Client: How does a nanobody grip a site made largely of small hydrophobic side chains and loop backbone, with few charges? The target is a DUF3168 domain-containing protein from Burkholderiales.

Target sequence: MLALEAPLKARLQALPQLTGWAVRMGTEHADRRVVPAADVRCAGASVPDRKSGAVMVAPEWQVTLVLRRGDDAAALLDAAMAAVITSLHNWQPGQQGGRGWEPWSLARITEPLLSDDGLTGYELTFSTGARYMGQQ

Starting nanobody: QGQLVESGGGLVQPGGSLRLSCADAGSISSSYGLGWYRQAPGKERELVARIIRGIDTNYADFVKGRFTISRDNAKSTLYLQMNSLKPEDTAMYYCAKVARPSRSGVGVYWGQGTRVTVSA

A model of the two together, with the target as the first chain:
Amino acid sequence: MLALEAPLKARLQALPQLTGWAVRMGTEHADRRVVPAADVRCAGASVPDRKSGAVMVAPEWQVTLVLRRGDDAAALLDAAMAAVITSLHNWQPGQQGGRGWEPWSLARITEPLLSDDGLTGYELTFSTGARYMGQQ
Amino acid sequence: QGQLVESGGGLVQPGGSLRLSCADAGSISSSYGLGWYRQAPGKERELVARIIRGIDTNYADFVKGRFTISRDNAKSTLYLQMNSLKPEDTAMYYCAKVARPSRSGVGVYWGQGTRVTVSA
């Protein structure tokens, strides 16, 4: 499921509203104190279907938009959030890592946990799914 | 008016170099983001390079050290030095600026583009 990182990074980097933002994947080494940023992680997966032969693996992907508080922060954050939703809701990743991935769906928007009270942001959670073959 | 004008494109052989320029009649020092994008025929526009928070440079993975973004605030100009050019780099190249937010929201300004053709 982490094969989705590369196409996701390219897709977020293409968003003009994020031109001044760092875009960082969960597996990358990066100075995560640099803001504004879009931090992406796979937050695990559910397994809703465990029938014999194959399982559905349904990961949740989090895009955390973070920037420093200030006069322009709300406008910048809302523009970034809208751009990410337009790009990722119903995005069809297709075949990645040898699997067909279901269209991405926005599941929730939450306040991120931030250790620096000079920062603010949104955490957007998207779901997708793919089938994994087991033993016959 | 904050108009962006790209220049420096042209025809070049593989392995060659070009320097793209993006002049802004306004000031680039007050922007919230500066970057170069490209669009090849039949493909989606993609990031090439950007300046984050005025000082940190960031590049798309396909650049692999071949291109360098820079700016000259006194001339209000953004640059892209392109070395070791490949046929895959053939595209329209655009600069973009994210302006300070206004009542109308966050403005993104584009130039009209400059064509780069890399062909034997």
């Amino acid at each position: 499921m982490l094969a989705l990182e590369a196409p996701l990074k390219a897709r977020l980097q293409a968003l003009p509203q994020l031109t001044g933002w760092a875009v960082r994947m969960g597996t990358e080494h990066a100075d995560r104190r640099v803001v504004p940023a879009a931090d992406v992680r796979c937050a695990g997966a559910s397994v809703p279907d465990r029938k014999s032969g194959a399982v559905m693996v349904a990961p949740e992907w989090q895009v955390t938009l973070v920037l420093r508080r200030g006069d322009d922060a709300a406008a910048l954050l809302d523009a970034a959030m809208a751009a990410v939703i337009t790009s990722l809701h119903n995005w069809q990743p297709g075949q990645q890592g040898g699997r067909g991935w279901e269209p991405w769906s926005l599941a929730r928007i939450t306040e991120p946990l931030l250790s620096d009270d000079g920062l603010t942001g949104y955490e957007l959670t998207f779901s997708t799914g793919a089938r994994y073959m087991g033993q016959q | 008016q904050g108009q962006l004008v790209e220049s420096g494109g042209g025809l070049v052989q593989p392995g060659g170099s070009l320097r793209l320029s993006c002049a802004d009649a306004g000031s680039i020092s007050s922007s919230y983001g500066l970057g170069w994008y490209r669009q090849a025929p039949g493909k989606e526009r993609e990031l090439v390079a950007r300046i984050i928070r005025g000082i940190d440079t960031n590049y798309a993975d396909f650049v692999k050290g071949r291109f360098t973004i820079s700016r000259d605030n006194a001339k209000s100009t953004l640059y892209l030095q392109m070395n070791s050019l490949k046929p895959e780099d053939t595209a329209m190249y655009y600069c973009a600026k994210v302006a300070r937010p206004s009542r109308s929201g966050v403005g993104v300004y584009w130039g009209q583009g400059t064509r780069v053709t890399v062909s034997a």

Consultant: Such surfaces generally call for close packing and well-placed hydrogen bonds. Every structure and change in binding here is computed, not measured. Numbering is sequential along each chain, and each trial mutates the best nanobody so far, the parent.

Client: Is Ile52Met with Val98Leu stronger, weaker or unchanged?

Consultant: Much weaker, by prediction. In the parent, CDR2's Ile52 rests against target Gly20, Trp21 and Ala22, while CDR3's Val98 grazes target Pro16 and Thr19. The variant cannot be placed reliably; perhaps longer side chains do not fit.

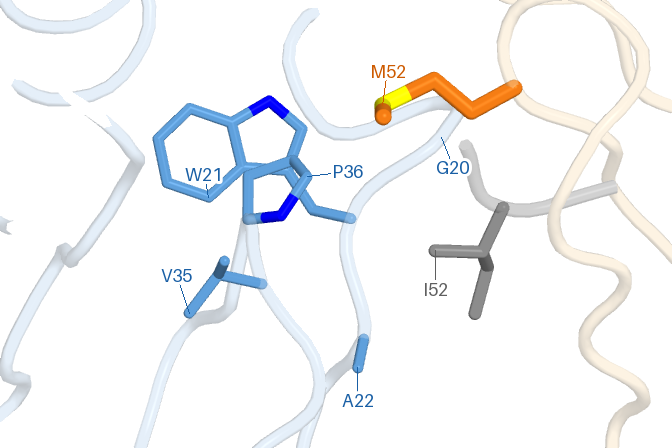
Ile52Met near target Gly20, Trp21 and Ala22, with the old side chain gray, the new orange and the target's residues blue. Here and below, any dashes link polar atoms that lie close in one sampled model; the text follows the consensus of the predictions, so the two can differ.

Client: Where does Arg50Leu with Ile52Thr stand against the parent?

Consultant: Far behind in predicted binding, with no dependable placement. CDR2's Arg50 donates hydrogen bonds to the backbone of target Leu18 and Trp21. Leucine cannot, and threonine offers less hydrophobic surface than isoleucine, so either could be responsible.

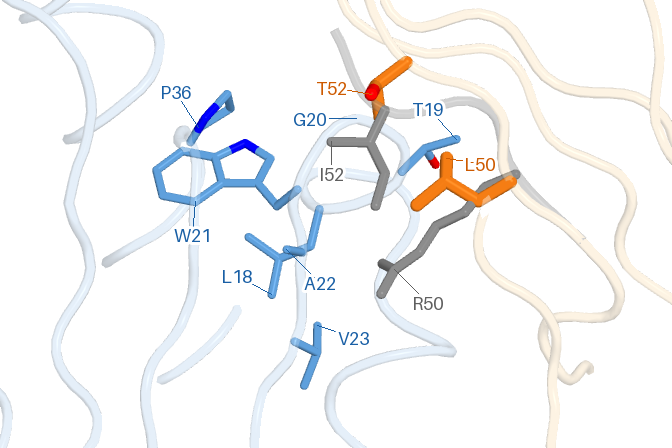
Arg50Leu and Ile52Thr overlaid on the parent's pose, beside target Leu18, Gly20 and Trp21.

Client: Should Gly33Leu with Val98Phe go into affinity maturation?

Consultant: No; modelled binding falls sharply. CDR1's Gly33 and CDR3's Val98 both skim the target loop around Thr19. Added bulk may push that loop away, though the variant's geometry is uncertain.

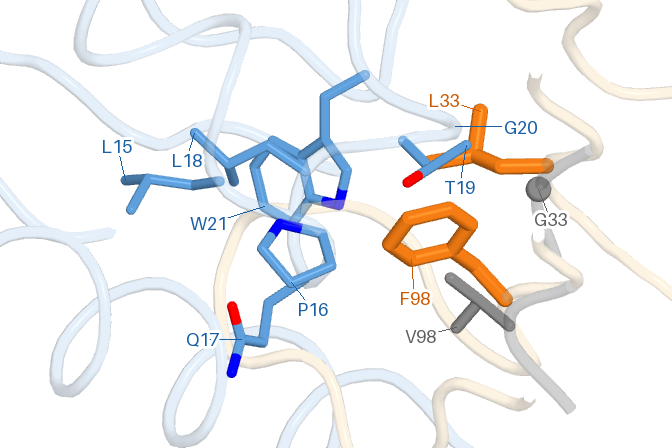
Gly33Leu and Val98Phe overlaid on the parent's pose, near target Pro16, Thr19 and Gly20.

Client: Does Gly33Asn with Pro101Ser favour binding?

Consultant: It strongly disfavours predicted binding, leaving no convincing complex. The parent's Pro101, in CDR3, lies against target Asp72, Ala75 and Leu76. Losing that could matter, but both Gly33 replacements accompany large losses, which suggests crowding there.

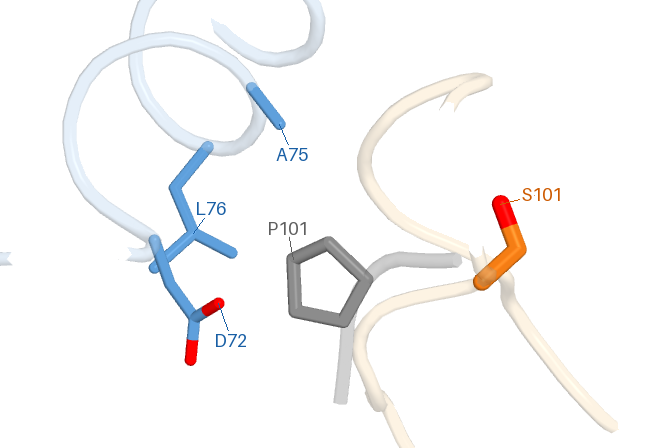
Pro101Ser overlaid on the parent's pose, beside target Asp72, Ala75 and Leu76.

Client: How would you classify Tyr32Asn with Arg100Asp?

Consultant: As a much weaker predicted binder. Target Asp72 normally takes a hydrogen bond from CDR1's Tyr32 and a salt bridge from CDR3's Arg100. No trustworthy structure emerges, but aspartate probably repels Asp72, and asparagine would cover target Leu76 less well than tyrosine does.

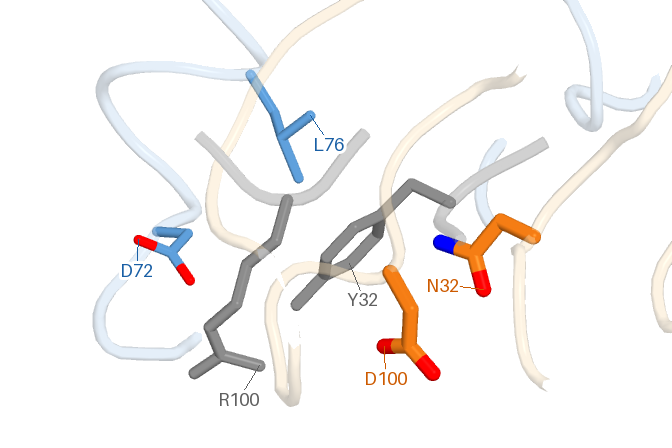
Tyr32Asn and Arg100Asp beside target Asp72 and Leu76.

Client: Where does Asn58Asp with Tyr59Arg rank?

Consultant: Ahead in the predictions, so it becomes the parent. In CDR2, position 58 trades a faint contact with target Gln13 for one with Val23, and neither residue at 59 engages steadily. Framework Arg45 gains a hydrogen bond to target Ala14's backbone, but the mutated residues' own contacts explain little.

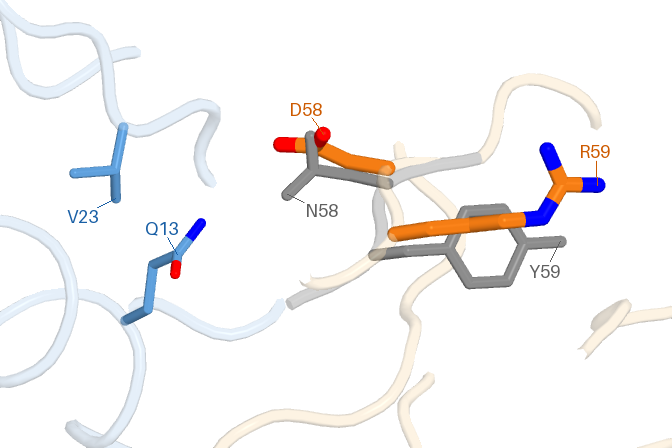
Asn58Asp and Tyr59Arg with target Gln13 and Val23.

Client: Is Arg50Asp with Val108Gly worth carrying forward?

Consultant: No; binding is expected to suffer badly, and the arrangement becomes uncertain. Aspartate cannot replace arginine as a donor to the target backbone, while glycine removes the CDR3 side chain covering target Pro16 and Gln17.

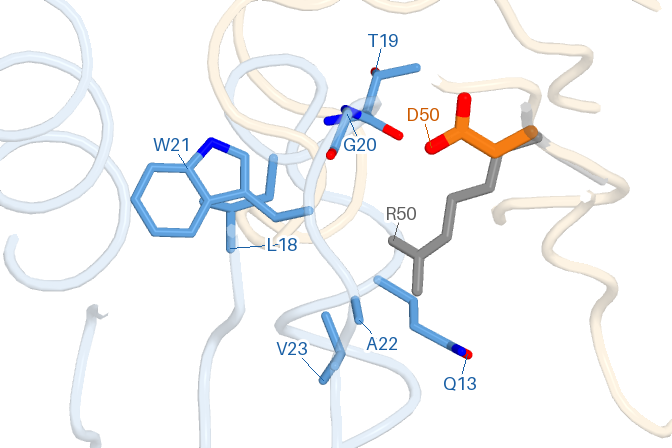
Arg50Asp overlaid on the parent's pose, near target Leu18, Thr19 and Trp21.

Client: Does Asp56Tyr with Pro101Ser help or hinder?

Consultant: It helps predicted binding, and both mutations join the parent. CDR2's Asp56 has no stable partner, whereas tyrosine reaches hydrophobic target Val34. Ser101 gives up proline's contacts with the target helix, so those appear dispensable. Binder Arg50 gains a hydrogen bond to target Gln13's backbone, while binder Arg45 loses its bond. Neither mutation can take sole credit.

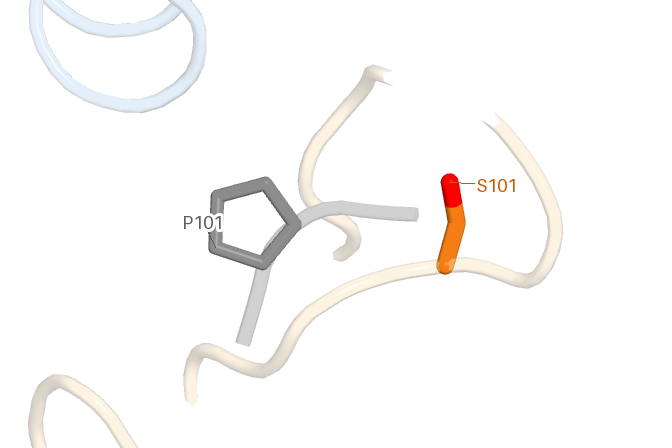
Pro101Ser, with the old binder overlaid on the new pose and no target residue close enough to draw.

Client: Is Leu34Asp with Arg100Leu stronger, weaker or the same?

Consultant: Weaker, as modelled. Leu100 still touches target Asp72 but cannot form arginine's salt bridge. Position 34 in CDR1 only brushes target Thr19 either way, though a charge there might disturb the nanobody's fold.

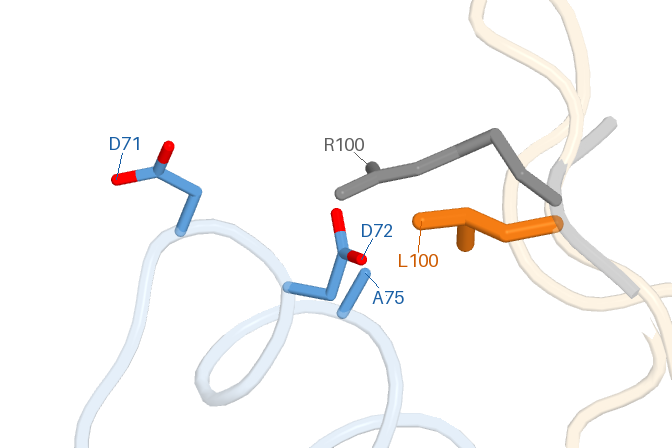
Arg100Leu beside target Asp71, Asp72 and Ala75.

Client: How does Tyr32Arg with Ser104Ile compare with the parent?

Consultant: It falls far behind in predicted binding, without a credible docking. Tyr32 lies against target Asp72 and Leu76, while CDR3's Ser104 hardly reaches target Ala75. Arginine could complement the aspartate but may suit the leucine poorly; isoleucine's bulk could also interfere.

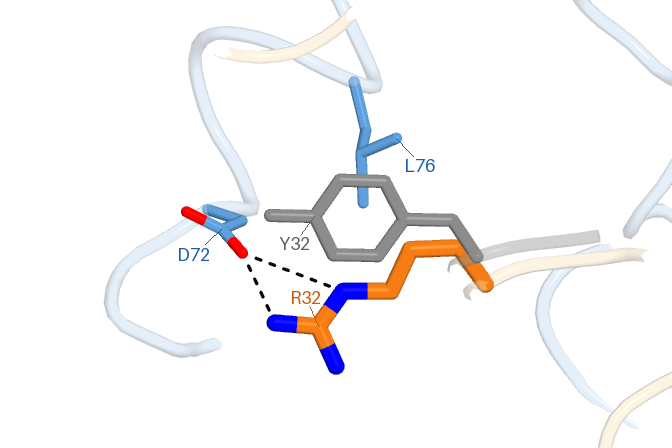
Tyr32Arg beside target Asp72 and Leu76.

Client: Should Arg53Phe with Arg100His be kept?

Consultant: No; computed binding drops steeply. In CDR2, Phe53 loses arginine's contact with target Pro36. His100 hydrogen-bonds to target Asp72 but, being mostly neutral, is probably a poor substitute for the salt bridge.

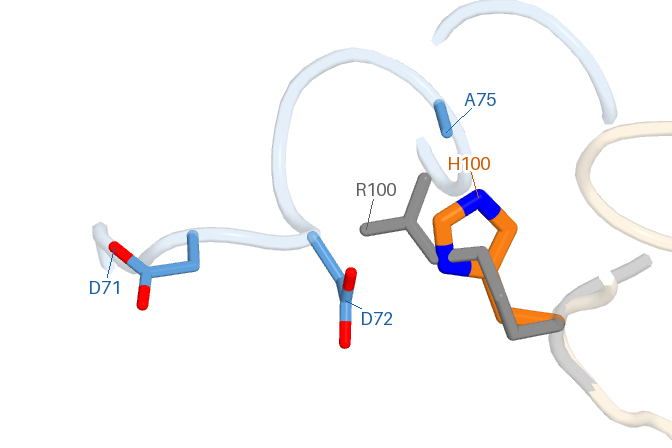
Arg100His beside target Asp71, Asp72 and Ala75.

Client: Is Tyr56Arg with Gly105Leu favourable?

Consultant: It is predicted to be unfavourable. Arg56 loses tyrosine's packing against target Val34, and binder Arg50 releases target Gln13. CDR3's position 105 only grazes target Ala75 before and after, although replacing glycine may restrict the loop.

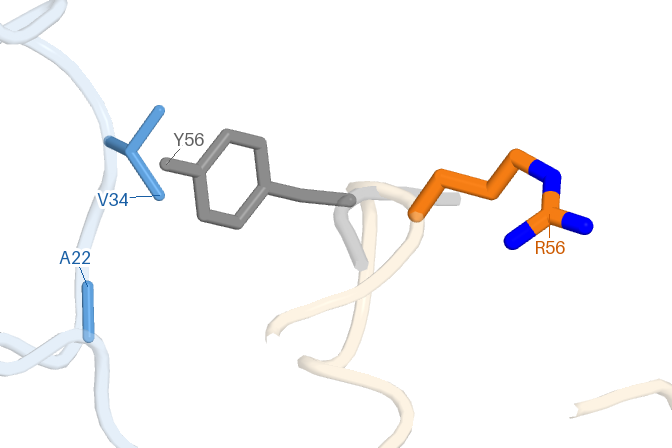
Tyr56Arg near target Ala22 and Val34.

Client: Which bin takes Tyr56Ser with Arg59Tyr: stronger, weaker or no change?

Consultant: Essentially no predicted change, so the parent stays. Ser56 scarcely reaches target Val34, and position 59 remains marginal beside target Gln13. Either tyrosine's packing at 56 is worth little, or restoring Tyr59 offsets its loss.

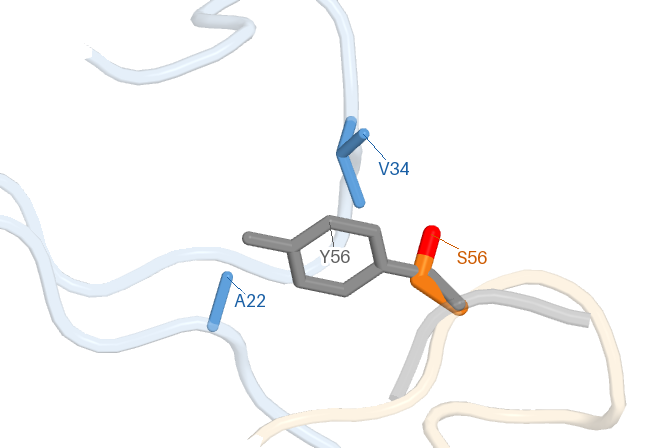
Tyr56Ser near target Ala22 and Val34.

Client: Where does Ile52Gln with Val108Ile stand?

Consultant: Behind the parent in modelled binding. Gln52 adds hydrogen bonds to the backbone of target Gly20 and Pro36 but loses isoleucine's contact with Ala22. Ile108 covers target Pro16 and Gln17 as valine does. The new bonds may not repay the cost of stripping water from an amide.

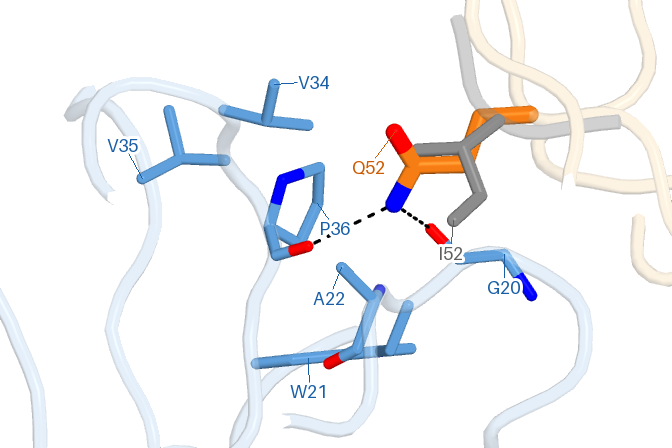
Ile52Gln among target Gly20, Trp21, Ala22 and Pro36.

Client: Does Tyr32Leu with Arg59Tyr belong in affinity maturation?

Consultant: Yes; predicted binding improves, making this the parent. Leu32 loses tyrosine's hydrogen bond to target Asp72 but still fits against Asp72 and Leu76, suggesting that packing matters more here. The restored Tyr59, like arginine, only brushes target Gln13, and binder Ile52 now reaches target Val34. Either mutation may contribute.

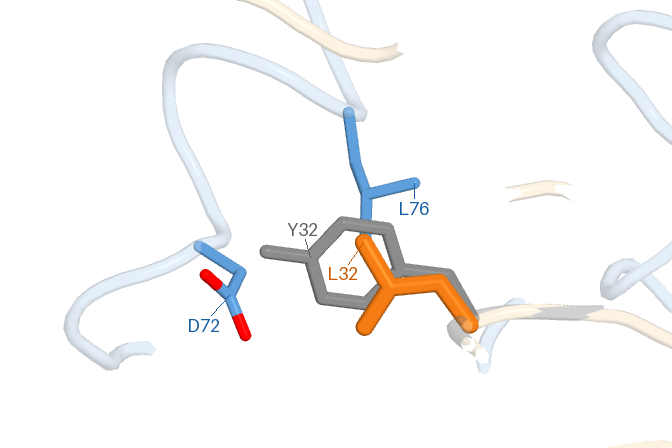
Tyr32Leu beside target Asp72 and Leu76.

Client: Does Val98Leu with Val106Ala favour binding or disfavour it?

Consultant: It heavily disfavours predicted binding, with no reliable placement. Alanine would shrink CDR3's contact with target Ala75 and Leu76. Val98 lightly touches target Pro16, Thr19 and Leu76, and every enlargement there accompanies a large loss, suggesting limited room.

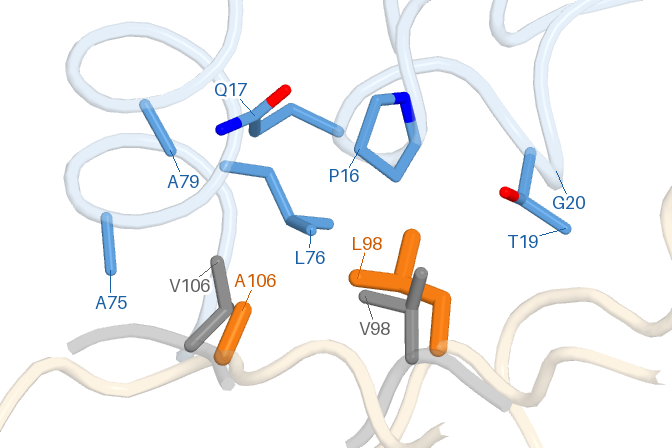
Val98Leu and Val106Ala near target Pro16, Thr19, Ala75 and Leu76.

Client: Which design is best overall?

Consultant: The one carrying Tyr32Leu, Asp56Tyr, Asn58Asp and Pro101Ser, with position 59 back to tyrosine. It is predicted to bind far better than the start, with a confidently modelled interface.

Final sequence: QGQLVESGGGLVQPGGSLRLSCADAGSISSSLGLGWYRQAPGKERELVARIIRGIYTDYADFVKGRFTISRDNAKSTLYLQMNSLKPEDTAMYYCAKVARSSRSGVGVYWGQGTRVTVSA

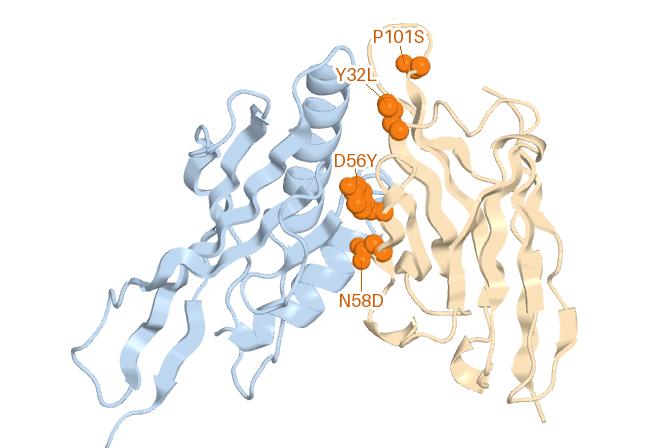
The final complex, with the target pale blue, the binder pale orange and side chains differing from the start as orange spheres.

Client: What does this target want from a binder?

Consultant: The predictions favour two binder arginines: Arg50 donating hydrogen bonds to the backbone of target Leu18 and Trp21, and Arg100 pairing with target Asp72. Around them they favour hydrophobic packing: Leu32 and Val106 against the target helix at Leu76, Ile52 over target Gly20 to Ala22, and Val108 on target Pro16. Binder Arg53 and the more negotiable Tyr56 cover target Val34 to Pro36. Framework Tyr37, Leu47, Asp61 and Trp110 also make contacts, though their importance is untested.

Because the mutations come in pairs, single-position lessons remain inferences. The predictions argue against enlarging binder Gly33 or Val98, putting polar residues at 32 or 52, trimming Val106 or Val108, and replacing the arginines at 50, 53 or 100.